# Side-chain swaps in a minibinder for an archease protein

The target is an archease domain-containing protein from a Nitrososphaerota archaeon, possibly just one domain of it.

Target sequence: MELPYRYIDDISVADAAIEVNSDTLEGIFIDSGKALTNTMVDDLKSIRTDIEYSFKVESREIDLLLYEFLEKLVIEKDANQMLFSEFEVKINQTENNSIISVIAHGEHIDYNRHELCADVKAVTLHKFNLTKEKENWKAEMILDI

Starting binder: SSLEVRLDVLFRMLEEAAGDERRRAAYEAFILFVFARMAGEGYDPERIAELYERYLRIRRASR

Predicted starting complex, target first:
């Protein structure tokens, strides 16, 4: 006998839940950026690295630093039709602040070469988490697709 | 709200794109799209107006 009901809003197909692990903080940013792009394109290697986009993010909270980094990539995709597959990341931390400098490498979306998958509408703050356990960093995020 | 957070990021991106007319135009178009979404979702008109005034100040200051 089936249950009398289920949560209809338990629609994991409308969200992409991602866990990223790295032994460096820079690796978390790099691999999260790649994971974001790979949510939207089946083969990350299909994205040529012909165009650079340089930016900085500054925050007192390291998890919000990661959030804004990812959100800028989503905005760039929507505003300028760009996808990025490679990242150079430098993180400068002081006692009260962190600044990340990024060079993102990618190209304009090519509807003939890129096998597009889910469209990421936004990075959500719901259950967004960046923690360090012993020698490893872990990021958890939910993408609105 | 998620649309307000997105506007905050877009405002910073617009400031950072000073001197880059192509990027600024793309960000401004997206900002206006987000305002249209907020209006369509029934956001408080006074809040929308407040954010729009902030957008206009940023646009003027960072040209």
């Amino acid at each position: 006998m089936e249950l009398p009901y289920r949560y209809i809003d338990d629609i994991s197909v409308a969200d992409a839940a991602i866990e990223v692990n790295s032994d460096t903080l820079e690796g978390i940013f790099i691999d999260s950026g790649k994971a974001l792009t790979n949510t939207m394109v089946d083969d990350l290697k299909s994205i040529r690295t012909d165009i650079e986009y340089s930016f900085k993010v500054e925050s007192r909270e390291i998890d919000l630093l990661l959030y804004e980094f990812l959100e800028k990539l989503v905005i760039e995709k929507d505003a300028n039709q760009m996808l990025f597959s490679e990242f150079e990341v430098k993180i400068n931390q002081t006692e009260n602040n962190s600044i990340i400098s990024v060079i993102a490498h990618g190209e304009h979306i090519d509807y003939n070469r890129h096998e597009l998958c889910a469209d990421v509408k936004a990075v959500t703050l719901h259950k967004f988490n960046l923690t360090k356990e012993k020698e490893n960093w872990k990021a958890e995020m939910i993408l609105d697709i | 709200s998620s649309l307000e957070v997105r506007l905050d990021v877009l405002f910073r991106m617009l400031e950072e794109a000073a001197g880059d007319e192509r990027r600024r135009a793309a960000y401004e178009a997206f900002i206006l799209f987000v305002f249209a979404r907020m209006a369509g979702e029934g956001y408080d008109p006074e809040r929308i107006a407040e954010l729009y005034e902030r957008y206009l100040r940023i646009r003027r200051a960072s040209r």

All structures and binding effects here are model predictions, and experiments might show otherwise.

## Round 1

What happens on changing valine 9 to methionine, in the binder's first helix?

Prediction: The variant scores below the starting design, which remains the running best. Met9 touches the same target residues as valine: Glu68, Glu71, Lys72 and Ile75. The longer, more flexible side chain finds no new partners and may fit less well.

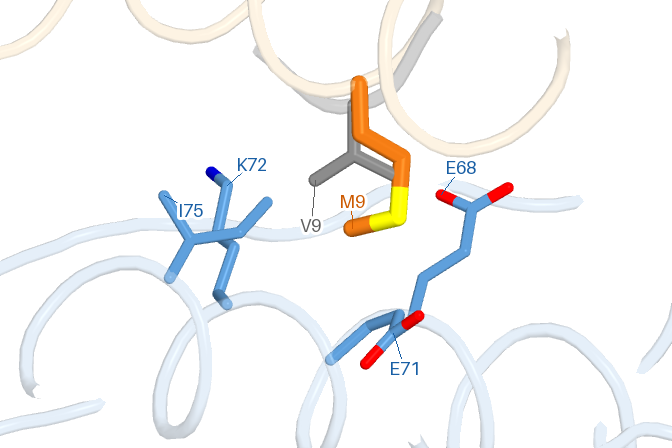
Valine 9 to methionine beside target Glu68, Glu71, Lys72 and Ile75, with the old side chain gray, the new orange and the target's residues blue. Throughout, dashed lines are the polar contacts of just the one model drawn; only those that persist from model to model count as bonds in the text.

## Round 2

How does the binder respond to methionine 13 to aspartate in helix 1, with arginine 23 to lysine in helix 2?

Prediction: It is far less likely to bind, by the model, and both swaps are dropped. No reliable pose emerges. Met13 lies against target Lys72 and Ile75, while Arg23 meets Tyr53 and pairs with Glu76. A charge beside the nonpolar Ile75 is a plausible cause, though neither swap is isolated.

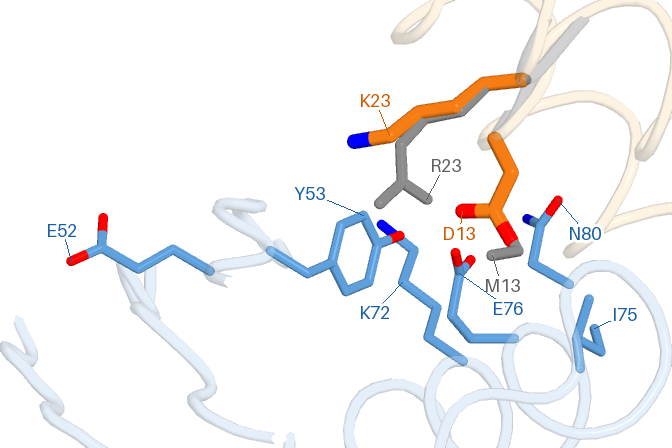
Methionine 13 to aspartate and arginine 23 to lysine, overlaid on the earlier pose near target Tyr53, Lys72, Ile75 and Glu76.

## Round 3

What follows from leucine 10 to isoleucine, arginine 12 to glutamine and glutamate 16 to lysine, all in helix 1?

Prediction: The trio is expected to reduce affinity sharply and is discarded. The model cannot place this binder with confidence. In the running best, Leu10 touches target Ile75, and Arg12 and Glu16 form salt bridges with target Glu68 and Lys72. Lys16 would face a like charge, which may contribute.

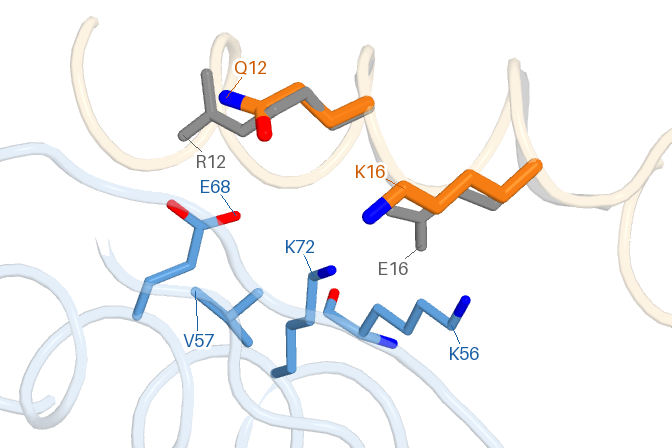
Arginine 12 to glutamine and glutamate 16 to lysine, overlaid on the earlier pose near target Glu68 and Lys72.

## Round 4

What is the effect of arginine 6 to lysine, in helix 1?

Prediction: This swap is expected to enhance affinity greatly, giving a new running best. Lys6 keeps arginine's salt bridge to target Glu71, contact with Ile75 and hydrogen bond to the Lys121 backbone, but loses the bridge to Asp78. Binder Tyr27 gains a hydrogen bond to target Tyr53, and binder Phe30 reaches Ala79. Perhaps the smaller charged tip lets both helices settle better.

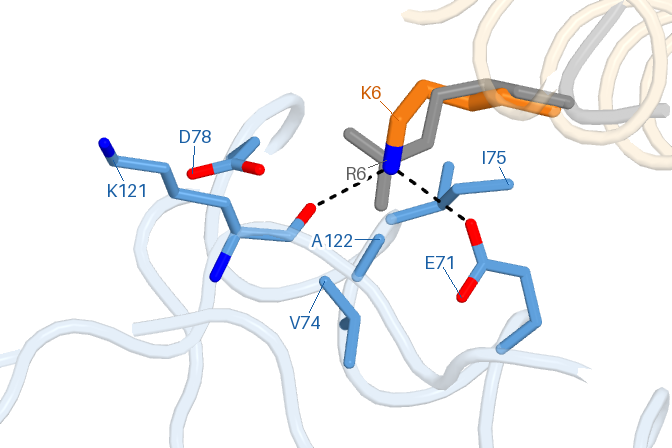
Arginine 6 to lysine among target Glu71, Ile75, Asp78 and Lys121.

## Round 5

What comes of glutamate 16 to valine, in helix 1?

Prediction: The result is expected to be a much weaker binder and is set aside. Its position on the target becomes uncertain. Valine cannot replace the salt bridge to target Lys72 and is also a poorer helix former; either could matter.

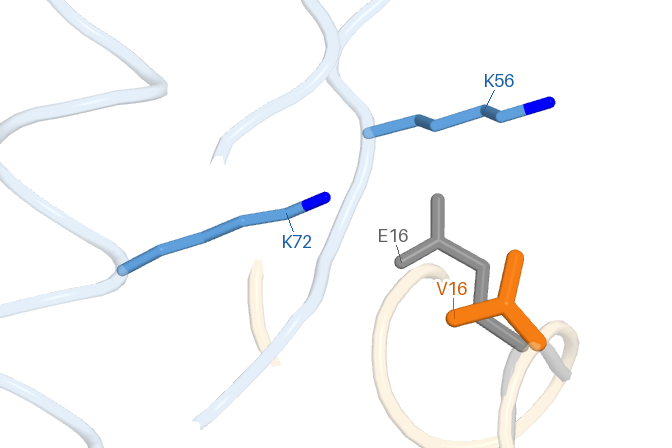
Glutamate 16 to valine, overlaid on the earlier pose near target Lys56 and Lys72.

## Round 6

How do lysine 6 to threonine, methionine 13 to glutamine and, in helix 2, phenylalanine 30 to arginine fare together?

Prediction: They score far below the running best and are dropped. The binder docks differently, with Thr6 and Gln13 only grazing the target. Arg30 gives up phenylalanine's packing on target Ile75, Asp78 and Ala79 to bridge Glu71 and Asp78 and bond to the Lys121 backbone. That is much like Lys6's former role, suggesting this site attracts a positive charge.

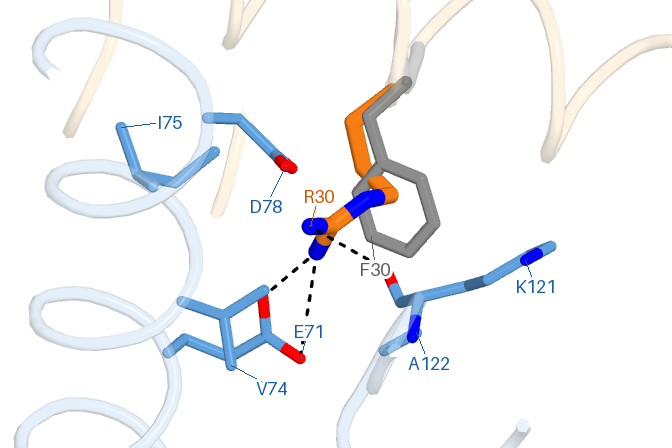
Phenylalanine 30 to arginine near target Glu71, Asp78 and Lys121, with the old binder overlaid on the new pose.

## Round 7

What about arginine 22 to glutamate with phenylalanine 30 to valine, both in helix 2?

Prediction: The pair is computed to be favorable and joins the running best. Neither residue at position 22 makes lasting target contact. Val30 keeps target Asp78 and Ala79 but leaves Ile75. Binder Ser2 and Val5 gain packing on target Thr124 and Leu125, while Lys6 now touches Glu71 without a salt bridge. A smaller residue 30 may let the binder reseat, but the swaps share the credit.

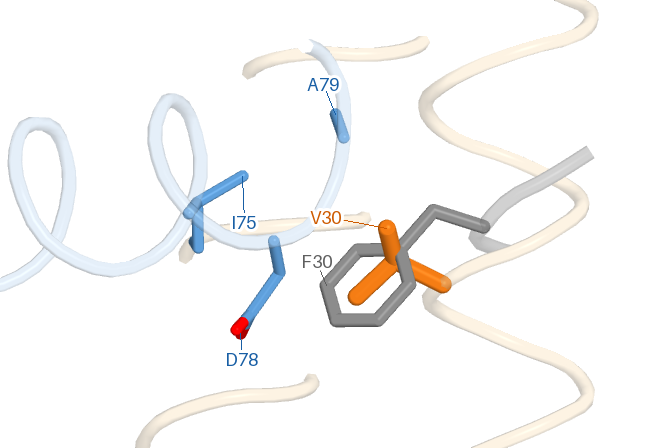
Phenylalanine 30 to valine beside target Ile75, Asp78 and Ala79.

## Round 8

What results from serine 2 to valine in helix 1 and alanine 26 to phenylalanine in helix 2?

Prediction: Binding is far less likely, by the model, so neither is kept. No dependable pose is found. Ser2 touches target Thr124 and hydrogen-bonds to Asp144, a bond valine's side chain cannot make. Ala26 rests on target Ala79, where a ring may not fit.

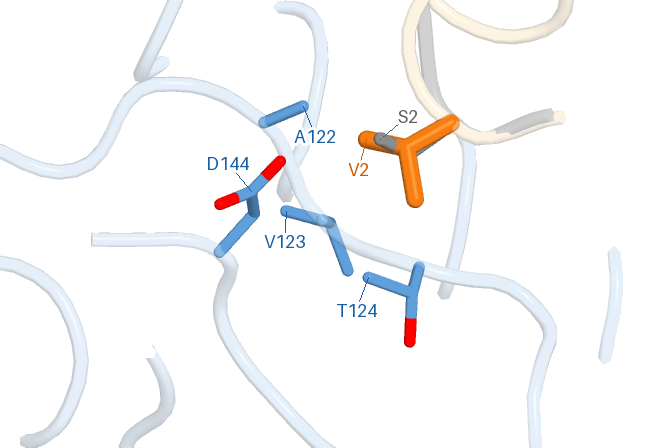
Serine 2 to valine, overlaid on the earlier pose near target Thr124 and Asp144.

## Round 9

What does methionine 13 to glutamate do on its own?

Prediction: It is computed to be strongly unfavorable and is discarded. The model settles on no pose, even though glutamate could in principle pair with target Lys72. Methionine's nonpolar packing on Lys72 and Ile75 seems to matter more, consistent with the aspartate and glutamine variants.

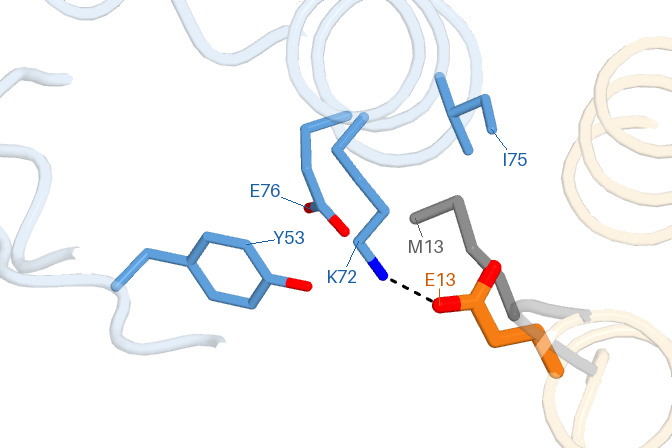
Methionine 13 to glutamate near target Lys72, Ile75 and Glu76.

## Round 10

How does valine 9 to leucine combine with arginine 23 to glutamine?

Prediction: The variant scores about level with the running best, which stays. Leu9 adds target Lys72 to valine's contacts. Gln23 trades target Tyr53 and the Glu76 salt bridge for a hydrogen bond to Asn80. Binder Lys6 and Arg37 gain salt bridges to target Glu71 and Asp144, while Glu16 loses its own, so gains and losses may cancel.

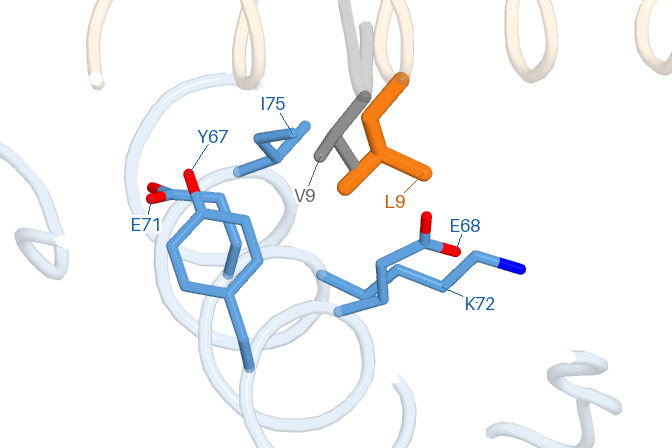
Valine 9 to leucine among target Tyr67, Glu68, Glu71, Lys72 and Ile75.

## Round 11

And valine 9 to leucine alone?

Prediction: This is expected to reduce affinity and is dropped. Leu9 again adds target Lys72 to Glu68, Glu71 and Ile75, so the contacts do not explain the loss. As with methionine, extra bulk may be unwelcome. Gln23 apparently offsets that cost in round 10.

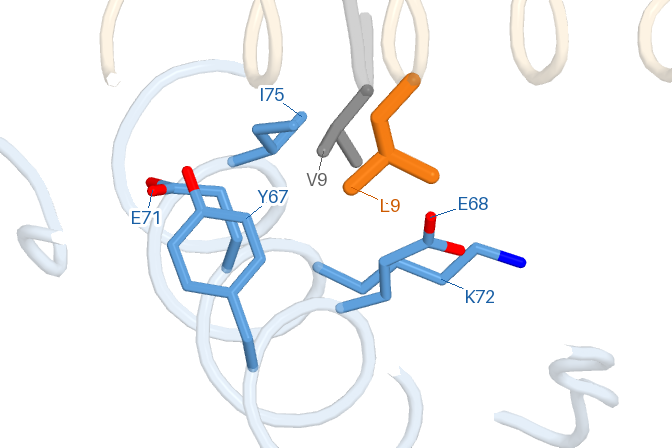
Valine 9 to leucine beside target Glu68, Glu71, Lys72 and Ile75.

## Round 12

What happens with valine 5 to alanine in helix 1, plus alanine 26 to proline and arginine 37 to aspartate in helix 2?

Prediction: This design is expected to be a stronger binder and becomes the running best. Ala5 exchanges packing on target Tyr67 and Leu125 for a backbone hydrogen bond to Tyr67, and Pro26 still rests on Ala79. Arg37 sits near the like-charged target Lys121, whereas Asp37 makes no steady contact. Binder Leu3 now reaches Lys121 and Val9 adds Tyr67 and Lys72, though Arg23 loses its salt bridge. Reduced repulsion and closer seating may both help; no swap is isolated.

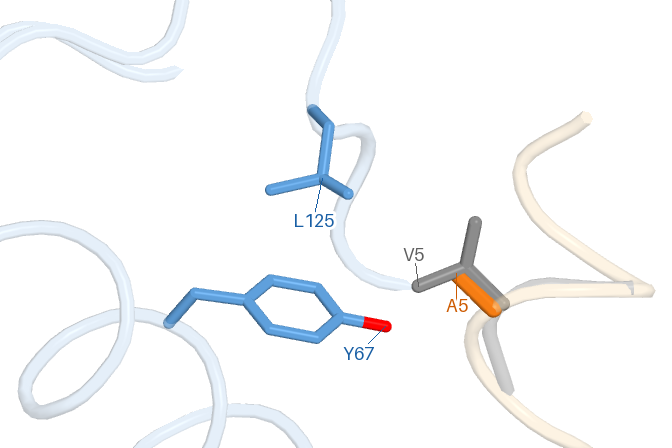
Valine 5 to alanine beside target Tyr67 and Leu125.

## Round 13

What is the outcome of alanine 5 to isoleucine, lysine 6 to leucine and valine 30 to alanine?

Prediction: The set scores far below the running best and is discarded. Ile5 packs against target Tyr67 and Leu125 in place of the backbone bond, and Ala30 loses Asp78. Leu6 still touches target Glu71 and Ile75, but cannot form lysine's current salt bridge to Asp78 or its bond to the Lys121 backbone. Losing that polar anchor is a likely contributor.

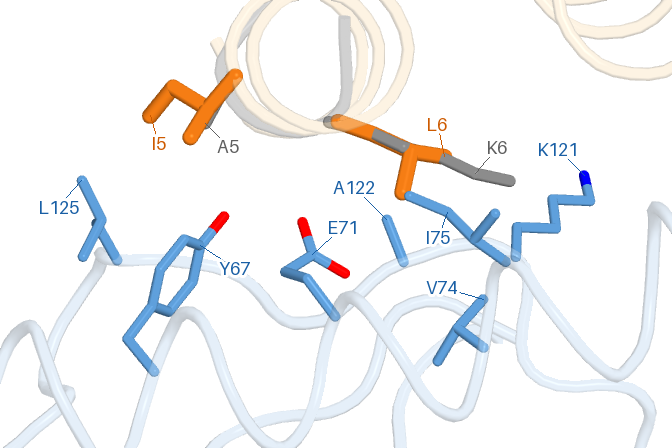
Alanine 5 to isoleucine and lysine 6 to leucine near target Tyr67, Glu71, Ile75, Lys121 and Leu125.

## Round 14

How does the binder take arginine 12 to valine with tyrosine 27 to leucine, in helix 2?

Prediction: Affinity is expected to change little, and the running best stands. Val12 gives up the salt bridge to target Glu68. Leu27 only brushes target Ile75 and Ala79, losing tyrosine's packing and its hydrogen bond to Glu76. Binder Arg23 engages target Tyr53 and Glu76, which may compensate.

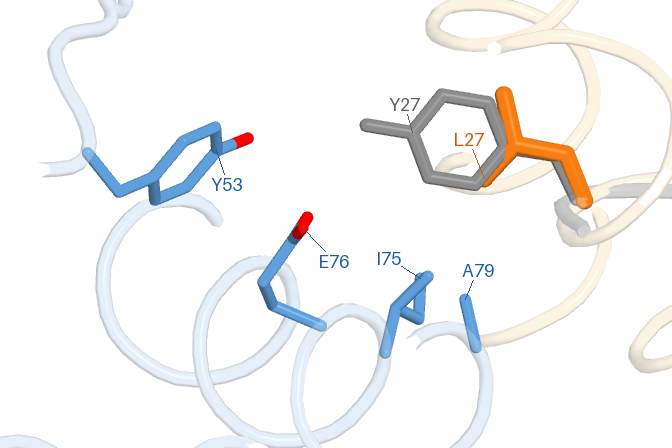
Tyrosine 27 to leucine near target Tyr53, Ile75, Glu76 and Ala79.

## Round 15

What follows from valine 9 to phenylalanine with tyrosine 27 to phenylalanine?

Prediction: The pair is computed to be highly unfavorable and is dropped. Phe9 loses target Tyr67, as does binder Ala5. Phe27 keeps target Ile75 and Ala79 but loses Glu76. Since round 14 tolerates losing that hydrogen bond, bulk at position 9 is the likelier cause.

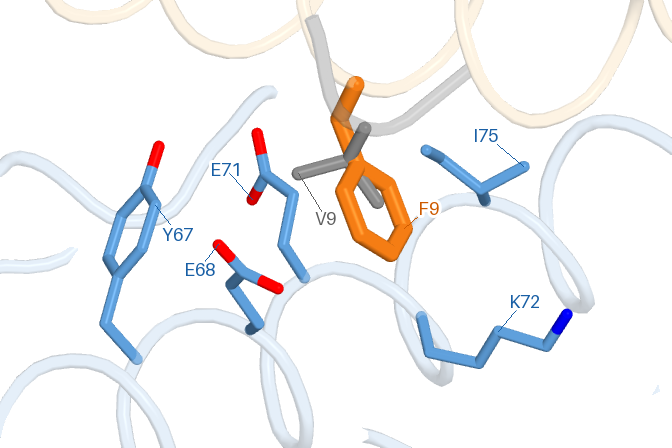
Valine 9 to phenylalanine among target Tyr67, Glu68, Glu71, Lys72 and Ile75.

## Round 16

How do alanine 5 to tryptophan, lysine 6 to threonine and arginine 12 to leucine fare?

Prediction: A far weaker binder is expected, and none is kept. The pose shifts and all three positions lose steady contact, while binder Ser2 and Leu3 leave target Thr124, Asp144 and Lys121. A large ring where alanine meets target Tyr67, together with the missing lysine anchor, plausibly dislodges helix 1.

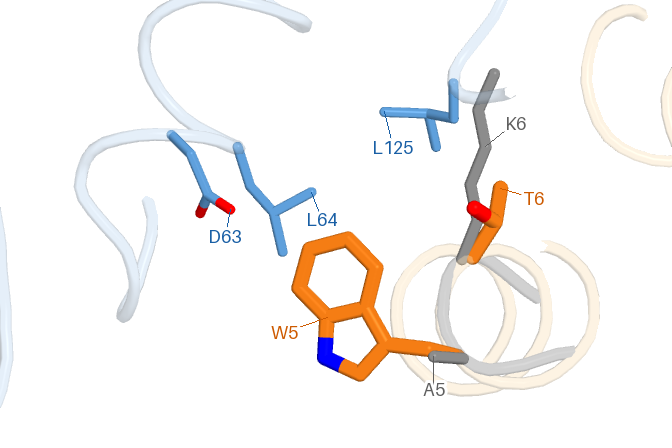
Alanine 5 to tryptophan and lysine 6 to threonine near target Asp63, Leu64 and Leu125, with the old binder overlaid on the new pose.

## Round 17

What comes of leucine 3 to tryptophan in helix 1, glutamate 16 to glutamine and tyrosine 27 to isoleucine?

Prediction: By the model, this variant is much less likely to bind, so it is discarded. Trp3 leaves target Lys121, and Ile27 leaves Ile75, Glu76 and Ala79. Neutral Gln16 merely grazes target Lys72, and binder Glu41 loses its salt bridge to Lys121. The losses may add up, with no single cause established.

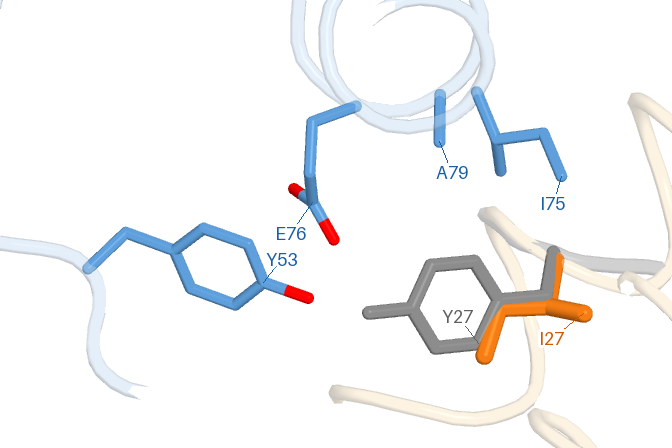
Tyrosine 27 to isoleucine near target Tyr53, Ile75, Glu76 and Ala79.

## Round 18

What about leucine 3 to glutamine with glutamate 41 to tyrosine, in helix 2?

Prediction: The pair is computed to be roughly neutral and is not adopted. Both positions let go of target Lys121, giving up packing and a salt bridge respectively. These contacts appear dispensable.

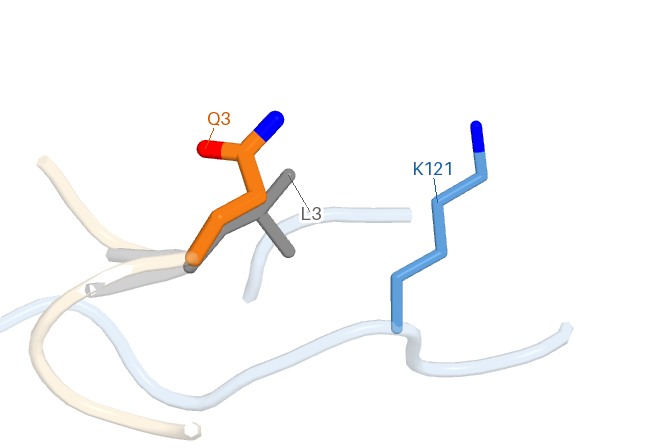
Leucine 3 to glutamine beside target Lys121.

## Round 19

What is the effect of arginine 12 to methionine?

Prediction: It scores about the same as the running best, which is retained. The salt bridge to target Glu68 gives way to slight contact with Glu68 and Lys72. As in round 14, that bridge seems to add little.

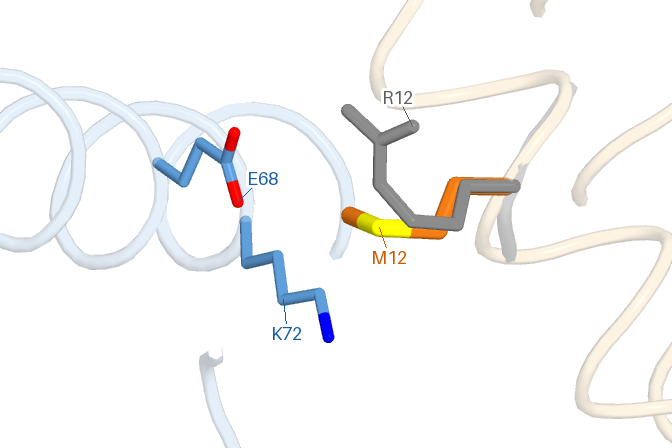
Arginine 12 to methionine near target Glu68 and Lys72.

## What this target wants from a binder

The best design overall comes from round 12. It carries Ala5, Lys6, Glu22, Pro26, Val30 and Asp37, has a confidently modelled interface and scores far above the start.

Final binder: SSLEAKLDVLFRMLEEAAGDEERRAPYEAVILFVFADMAGEGYDPERIAELYERYLRIRRASR

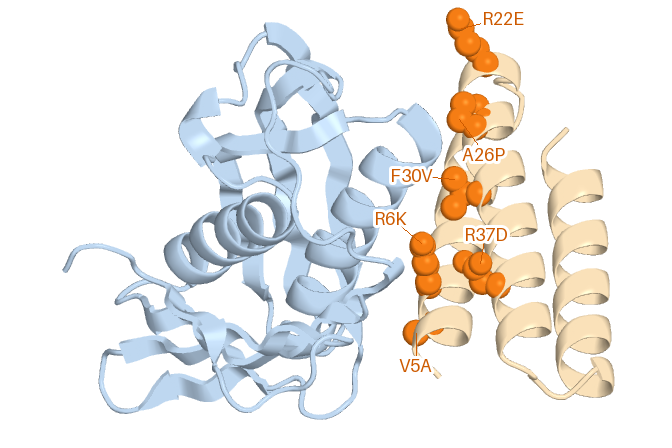
The final complex, with the target pale blue, the binder pale orange and side chains that differ from the start as orange spheres.

The predictions favor a binder that covers the target helix around Ile75, using Val9, Leu10 and Met13 from one helix and Pro26, Tyr27 and Val30 from the other. The clearest preferences, backed by single swaps, are lysine at binder position 6, near target Glu71, Asp78 and the Lys121 backbone; compact valine at 9; nonpolar methionine at 13; and glutamate at 16, facing target Lys72.

Combined swaps give softer support for small residues at binder positions 5 and 26, valine at 30, serine at 2 beside target Asp144, and no positive charge at 37. Positions 3, 12, 23, 27 and 41 each tolerate some change. The predictions argue against enlarging residue 9, putting a charge at 13, or removing the charges at 6 and 16.